Mutating a minibinder against a Psychrobacter endonuclease/exonuclease/phosphatase family protein

The target was an endonuclease/exonuclease/phosphatase family protein from Psychrobacter, possibly a single domain of it.

Target sequence: MLEDIAPKAVIDIPDIGLYQRFNRPPLVVRVDAFGQPITIITAHLKSKRAFFLRDESGNLLEDMDDPNIRVRAKLRSLCMRAAEAASIRMSIIERLRHTREPLILLGDMNDVTGSVTTQLMAETGEVNYDKGMRDVALFDAARIQARYGWMKDVAYTHIYQGMPEVIDQLFVSEEFLPDSKFSLGQVERVDYFNDHLKWDYADRVIDHGIIRAKIKLND

Starting design: GRRGEQAVFAIELDDNRLPVYAALVRYEDDPERRTRSFTLLVIFDGRRSEITLTYDDGRLVPAEVDDDFRVEVDVERDDDGRERQVAVIRPRR

In silico complex, binder last:
Amino acid sequence: MLEDIAPKAVIDIPDIGLYQRFNRPPLVVRVDAFGQPITIITAHLKSKRAFFLRDESGNLLEDMDDPNIRVRAKLRSLCMRAAEAASIRMSIIERLRHTREPLILLGDMNDVTGSVTTQLMAETGEVNYDKGMRDVALFDAARIQARYGWMKDVAYTHIYQGMPEVIDQLFVSEEFLPDSKFSLGQVERVDYFNDHLKWDYADRVIDHGIIRAKIKLND
Amino acid sequence: GRRGEQAVFAIELDDNRLPVYAALVRYEDDPERRTRSFTLLVIFDGRRSEITLTYDDGRLVPAEVDDDFRVEVDVERDDDGRERQVAVIRPRR
């Protein structure tokens, strides 16, 4: 069976057993519009919502109202998300070490950029002094964008109980750093579109903010 | 996002003359039928298409080809020798 990304990371999750899968398998696409293929990975990591045990018919096997059961169910979701993040990290390493193709990772990480699970996948800020290790690292497009003086009004993609969060992110490989000798271009700017989250929209088609990266390719 | 439409992500590539826009606009998963589908909005040089990639039991079904874009499937091997698929979207020339 062919998969876009193999779920190579394995974790033994209490009451679940070995977890070696994706709740939502990621997609890998190459876009080649200028003779330069760019690899795009979309990820939707396991949510923070409690994962309760169910039988094969979908019937609950646990009391969802028991607070200790809820803690275990949330722990299962965290472990699942971490395993998925690690599997994507392994695929990113393979792809970047062999092809030098520019790579963009984006999607719903279900946690903030600085979280342990998101950083396990993206490994931003984990780049060592060794320049060779930098070629497998990713970089947060919002942090490296060329625009200076960007107003701080409101980078968020989700509102939970009135609290705005950025749980959708966009990361790029070294080829999008202007100072890299492998530079293909740079992130010009990152925009967040989230007005639809603040109001009582009858249109509930999209319940996350939209993140857009504008990337300028070198001549 | 569990609905027929997901959070929209957009990448705009600007080659000074020929911007390319790609966004994932829909993901559907049916584990019982072992199918997954991904719908992408792709724009190149004023050409616009929604391209749906469909996987049946892990295999990419031949994608519908429109007049403006083509989809090719590359099969690669990872470091463990497992085969994997990559859909390559190109404008027609």

The 93-residue binder began with two strands paired to the target through backbone hydrogen bonds. Its first strand ran along target residues Ile211 to Leu217, and its seventh along Arg30 to Asp32. Between them, binder side chains met a largely hydrophobic surface that included Leu27, Phe34 and Leu106. All structures and binding outcomes here were computational predictions, and none was measured. Each round mutated the working design, meaning the best one so far.

Round 1. Mutating phenylalanine 38 to isoleucine, in the binder's third strand, was strongly disfavored by the calculation. The ring had rested against target Leu27, and the mutant could not be placed reliably. A smaller, branched side chain may have filled that space poorly. The starting design was kept.

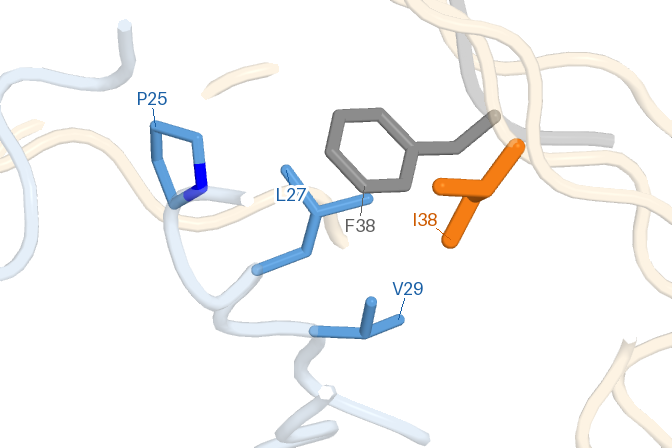
Phenylalanine 38 (gray) to isoleucine (orange), with target Pro25, Leu27 and Val29 in blue. These views use one predicted model apiece and draw its polar contacts as dashes; the text follows the consensus of the predictions, so the two can differ.

Round 2. The calculation strongly favored phenylalanine 9 to serine, in the first strand. The ring had contacted target Leu106, whereas serine only grazed Leu106, Leu170, Ile210 and Ile211. Binder Glu12 gained a salt bridge to target Arg212, and binder Pro19 and Tyr21 reached target Phe34 and Val29, although some contacts elsewhere lapsed. Removing bulk probably let the binder settle more comfortably. This became the working design.

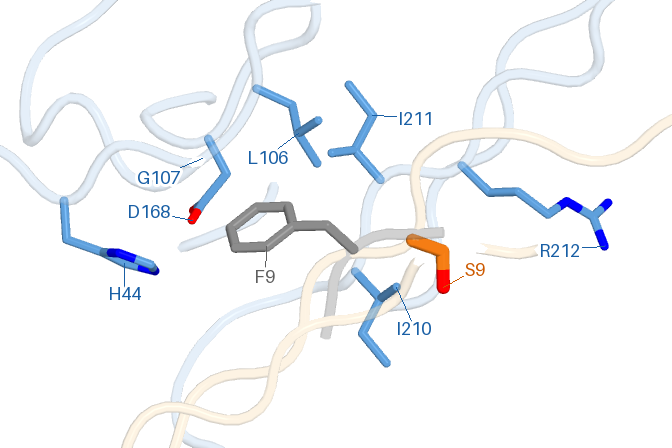
Phenylalanine 9 to serine, near target Leu106, Ile210 and Ile211.

Round 3. Proline 19 to glutamate, in the second strand, was disfavored. Proline had lain against target Val31 and Phe34. Glutamate instead formed salt bridges with target Arg212 and Lys214, while the binder shifted and its Tyr21 lost target Val29, Ile40 and Thr42. The new charge pairs apparently did not repay those losses, and proline stayed.

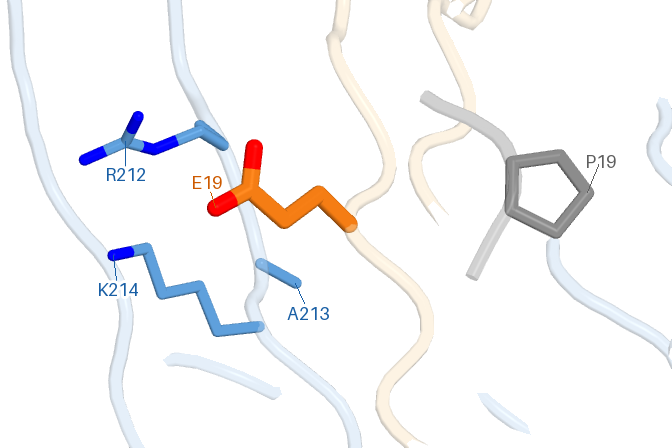
Proline 19 to glutamate, with the old binder overlaid on the new pose beside target Arg212 and Lys214.

Round 4. Glutamate 12 to aspartate and valine 86 to leucine were together strongly disfavored and were dropped. Glu12 had joined the strand pairing and bridged to target Arg212, while Val86 had touched target Val28, Val29 and Arg30. No dependable binding geometry emerged, so either the shorter acid or the larger hydrophobe could have been responsible.

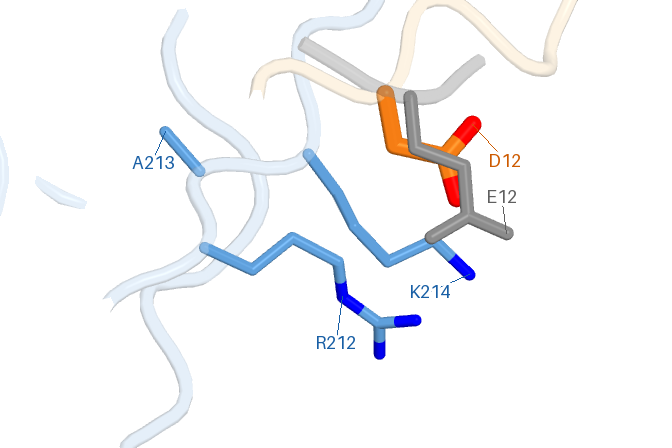
Glutamate 12 to aspartate, beside target Arg212, Ala213 and Lys214.

Round 5. Changing leucine 18 to isoleucine, in the second strand, was heavily disfavored. Leucine had reached target Phe34 and Leu217, but isoleucine just brushed Phe34, and binder Pro19 and Tyr21 also lost contacts. Branching closer to the backbone probably spoiled the fit despite the identical size. Leucine was retained.

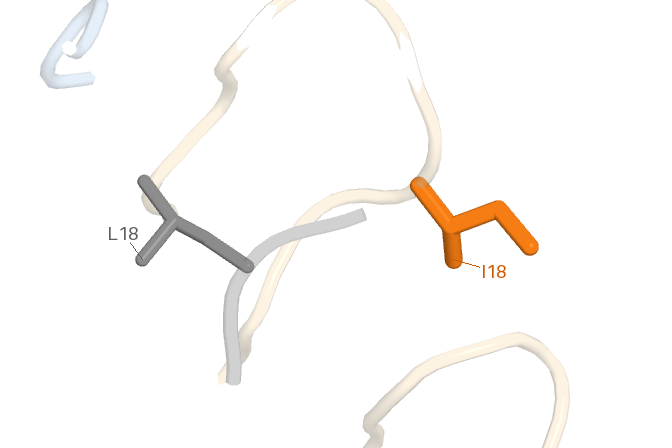
Leucine 18 to isoleucine, with the old binder overlaid on the new pose and no target residue near enough to draw.

Round 6. Phenylalanine 38 to isoleucine, now combined with glutamate 83 to methionine, was strongly disfavored by the calculation. Ile38 still touched target Leu27, and Met83 leaned on target Leu2, which glutamate had scarcely reached. Binder Tyr21, however, lost target Val29, Ile40 and Thr42. The result echoed round 1 without separating the mutations, and neither was kept.

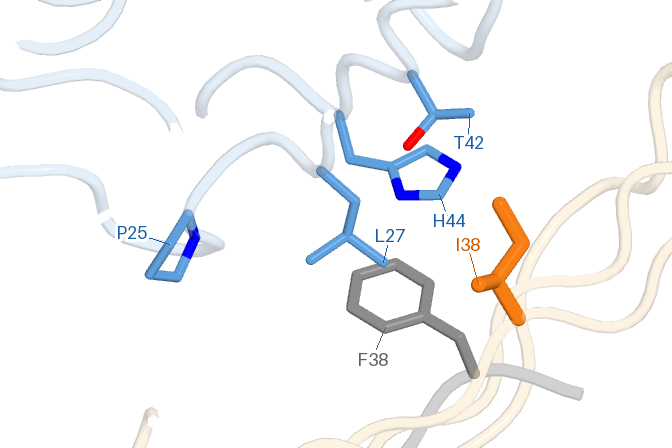
Phenylalanine 38 to isoleucine, among target Pro25, Leu27, Thr42 and His44.

Round 7. The calculation favored aspartate 14 to glutamate together with arginine 36 to threonine. Like aspartate, Glu14 sat near the similarly charged target Glu188, but it added a salt bridge to Lys214 and backbone bonds to Ile215 and Leu217. Thr36 settled against target Pro25, where arginine had made no lasting contact. Either the acid's longer reach or the compact threonine could have helped, and both entered the working design.

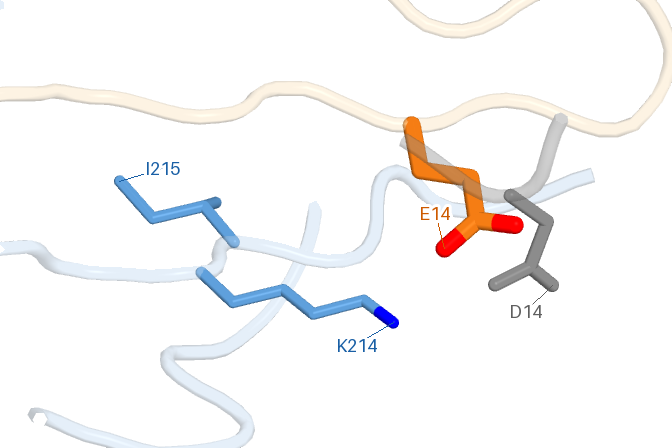
Aspartate 14 to glutamate, with the old binder overlaid on the new pose beside target Lys214 and Ile215.

Round 8. Alanine 87 to glutamate, in the seventh strand, was strongly disfavored and was discarded. Alanine's backbone had hydrogen-bonded to target Val28 and Arg30, and the mutant's position was too uncertain to interpret. A long, charged side chain probably had little room at this strand junction.

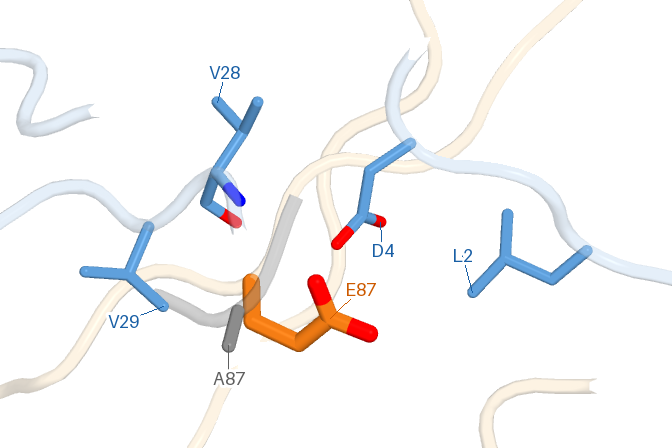
Alanine 87 to glutamate, near target Leu2, Asp4, Val28 and Val29.

Round 9. Glutamine 6 to tyrosine with arginine 34 to tyrosine was sharply disfavored. Tyr6 extended a loop contact from target Ile206 to Val205 as well. Tyr34 removed a like-charge encounter with target Arg21 but hardly reached Asn23. These local changes did not explain the decline, though binder Arg82 and Glu83 lost hydrogen bonds to the target's N-terminal segment. The working design stood.

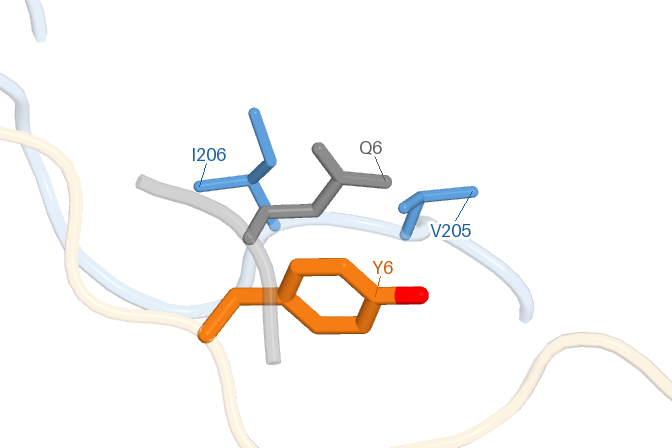
Glutamine 6 to tyrosine, beside target Val205 and Ile206.

Round 10. The calculation strongly disfavored tyrosine 27 to arginine paired with glutamine 85 to asparagine. Arg27 kept the contact with target Arg24 and added a hydrogen bond to the Pro25 backbone. Asn85 still bonded to target Asp4 and gained a bond to Leu2, but lost glutamine's backbone bond and close fit with Asp4. The shorter amide may have held this segment less well. The pair was set aside.

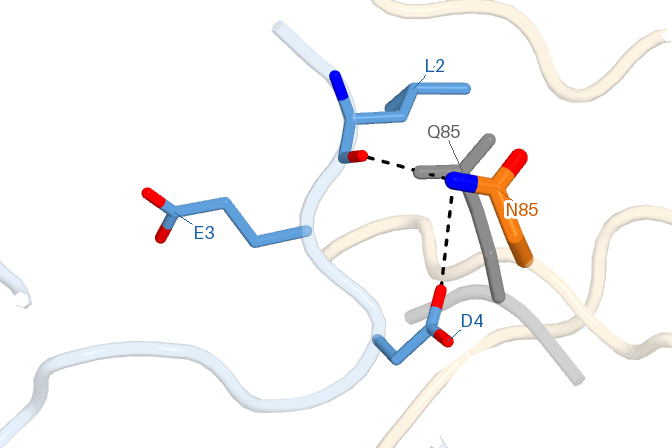
Glutamine 85 to asparagine, alongside target Leu2, Glu3 and Asp4.

Round 11. Tyrosine 27 to arginine with glutamate 83 to proline made no appreciable difference to the calculation. Arg27 again bonded to the backbone of target Pro25. Pro83 touched target Leu2 and kept the backbone bond to Glu3 but lost the one to Met1, consistent with proline's missing amide hydrogen. Neither was adopted, but this result cast suspicion on Asn85 in the previous round.

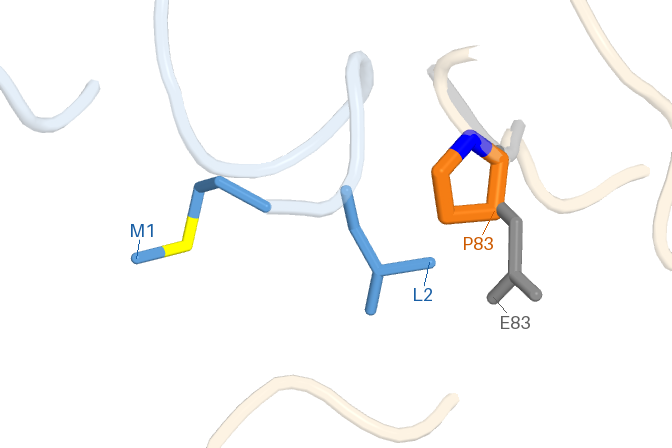
Glutamate 83 to proline, next to target Met1 and Leu2.

Round 12. Tyrosine 27 to tryptophan plus arginine 84 to valine was disfavored. Tryptophan preserved the contact with target Arg24. Arg84 had lain against target Glu3 and Arg95 and formed a salt bridge with Glu94, whereas valine only skimmed Val28 and Arg95. Losing that reach and charge was a plausible cause, though not an isolated one. Both mutations were dropped.

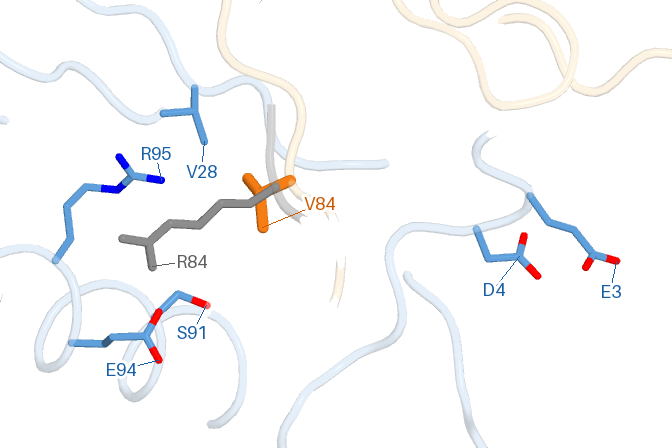
Arginine 84 to valine, near target Glu3, Val28, Glu94 and Arg95.

Round 13. Glutamine 6 to leucine and leucine 24 to glutamate were jointly disfavored by a wide margin. Gln6 had touched target Ile206 and Leu24 had touched target Thr42, but the mutant yielded no trustworthy complex. Burying a charge at position 24 may have been costly, although position 6 could also have contributed. Neither went forward.

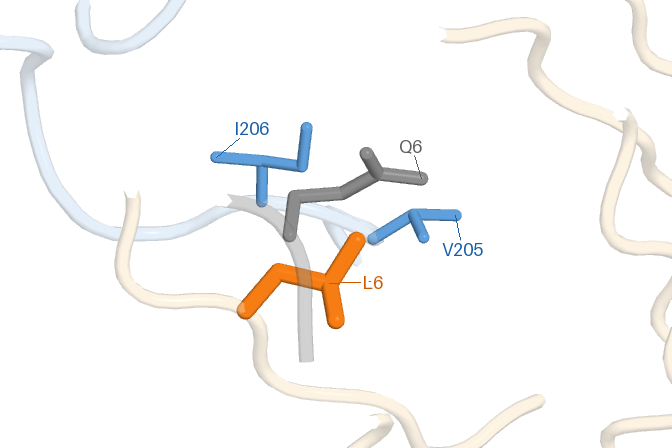
Glutamine 6 to leucine, beside target Val205 and Ile206.

Round 14. Aspartate 15 to arginine with tyrosine 27 to arginine was favored by the calculation. Aspartate had made only glancing contact with target Leu217. Arg15 stretched along target Phe34 and Leu217 and hydrogen-bonded to the backbones of Phe34 and Asn218. Arg27 bonded to the target Pro25 backbone despite the like charge of nearby Arg24. Arg15 offered the likelier explanation but was never tested alone. Both joined the working design.

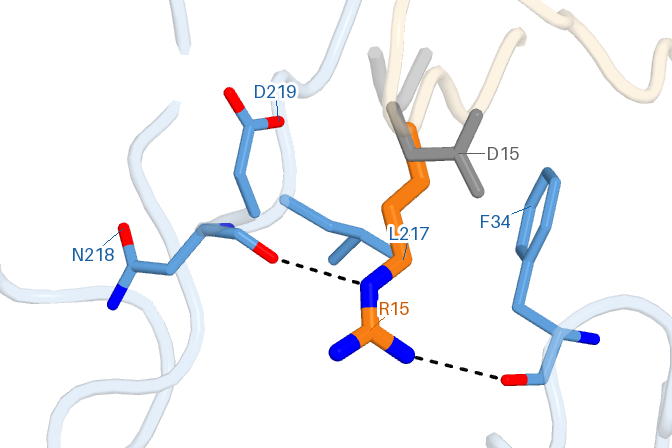
Aspartate 15 to arginine, among target Phe34, Leu217, Asn218 and Asp219.

Round 15. The calculation strongly disfavored arginine 84 to threonine. Threonine touched target Asp4 but gave up the Glu94 salt bridge and the contacts with Glu3 and Arg95. Binder Glu83 also lost its backbone pairing with target Glu3. As in round 12, a short, uncharged side chain seemed unable to span this gap, so arginine remained.

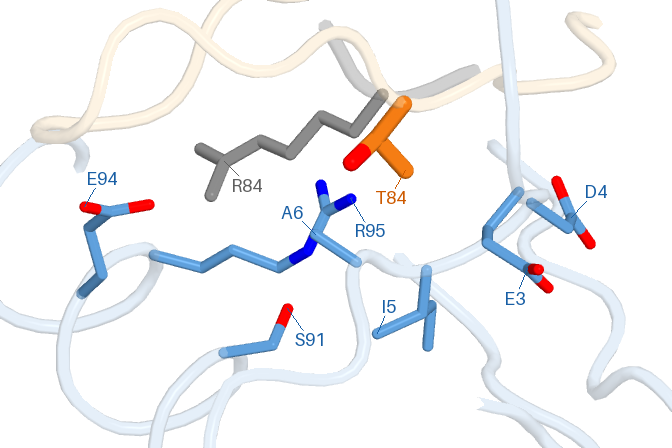
Arginine 84 to threonine, near target Glu3, Asp4, Glu94 and Arg95.

Round 16. Phenylalanine 44 to tyrosine, in the third strand, left the calculated outcome essentially unchanged. Tyrosine kept the contact with target Phe34 and added a hydrogen bond to its backbone, but lost Ala33, while binder Asn16 let go of target Asp219. Gains and losses may have canceled, and phenylalanine was kept.

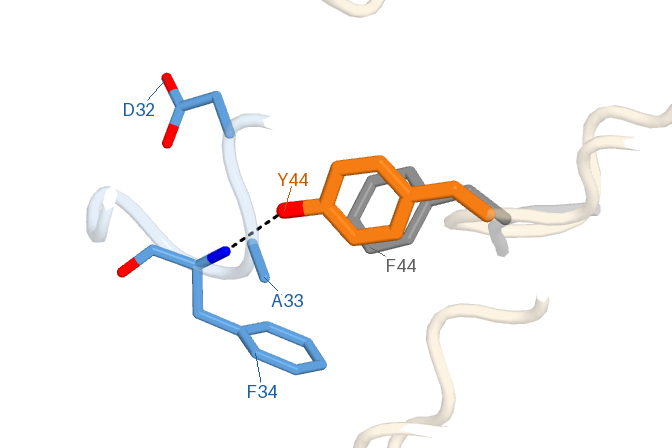
Phenylalanine 44 to tyrosine, beside target Asp32, Ala33 and Phe34.

The best design overall came from round 14 and carried Ser9, Glu14, Arg15, Arg27 and Thr36. The calculation strongly favored it over the start, and its interface was predicted with confidence.

Final design: GRRGEQAVSAIELERNRLPVYAALVRREDDPERRTTSFTLLVIFDGRRSEITLTYDDGRLVPAEVDDDFRVEVDVERDDDGRERQVAVIRPRR

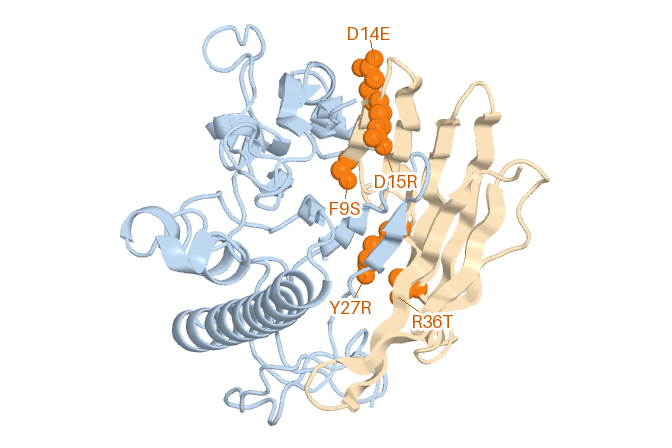
The final complex, with the target pale blue, the binder pale orange and the mutated side chains as orange spheres.

For this target, the predictions favored a binder paired along both strand edges, with its positions 10, 12 and 14 against target Ile211 to Leu217, and positions 87 and 89 against target Val28 to Asp32. Between those edges, they favored a small residue at binder position 9 and the original shapes of Leu18, Pro19 and Phe38, the last facing target Leu27. Position 44 accepted phenylalanine or tyrosine.

At the rim, the predictions favored long, charged side chains, most clearly binder Arg84 reaching target Glu94. Glu14 near target Lys214 and Arg15 across target Phe34 fitted that pattern, though they shared credit with Thr36 and Arg27, respectively. The changes to avoid were shortening position 84, placing glutamate at 19 or 87, and substituting isoleucine at 18 or 38. An added salt bridge or hydrogen bond did not ensure better predicted binding when neighboring contacts were lost.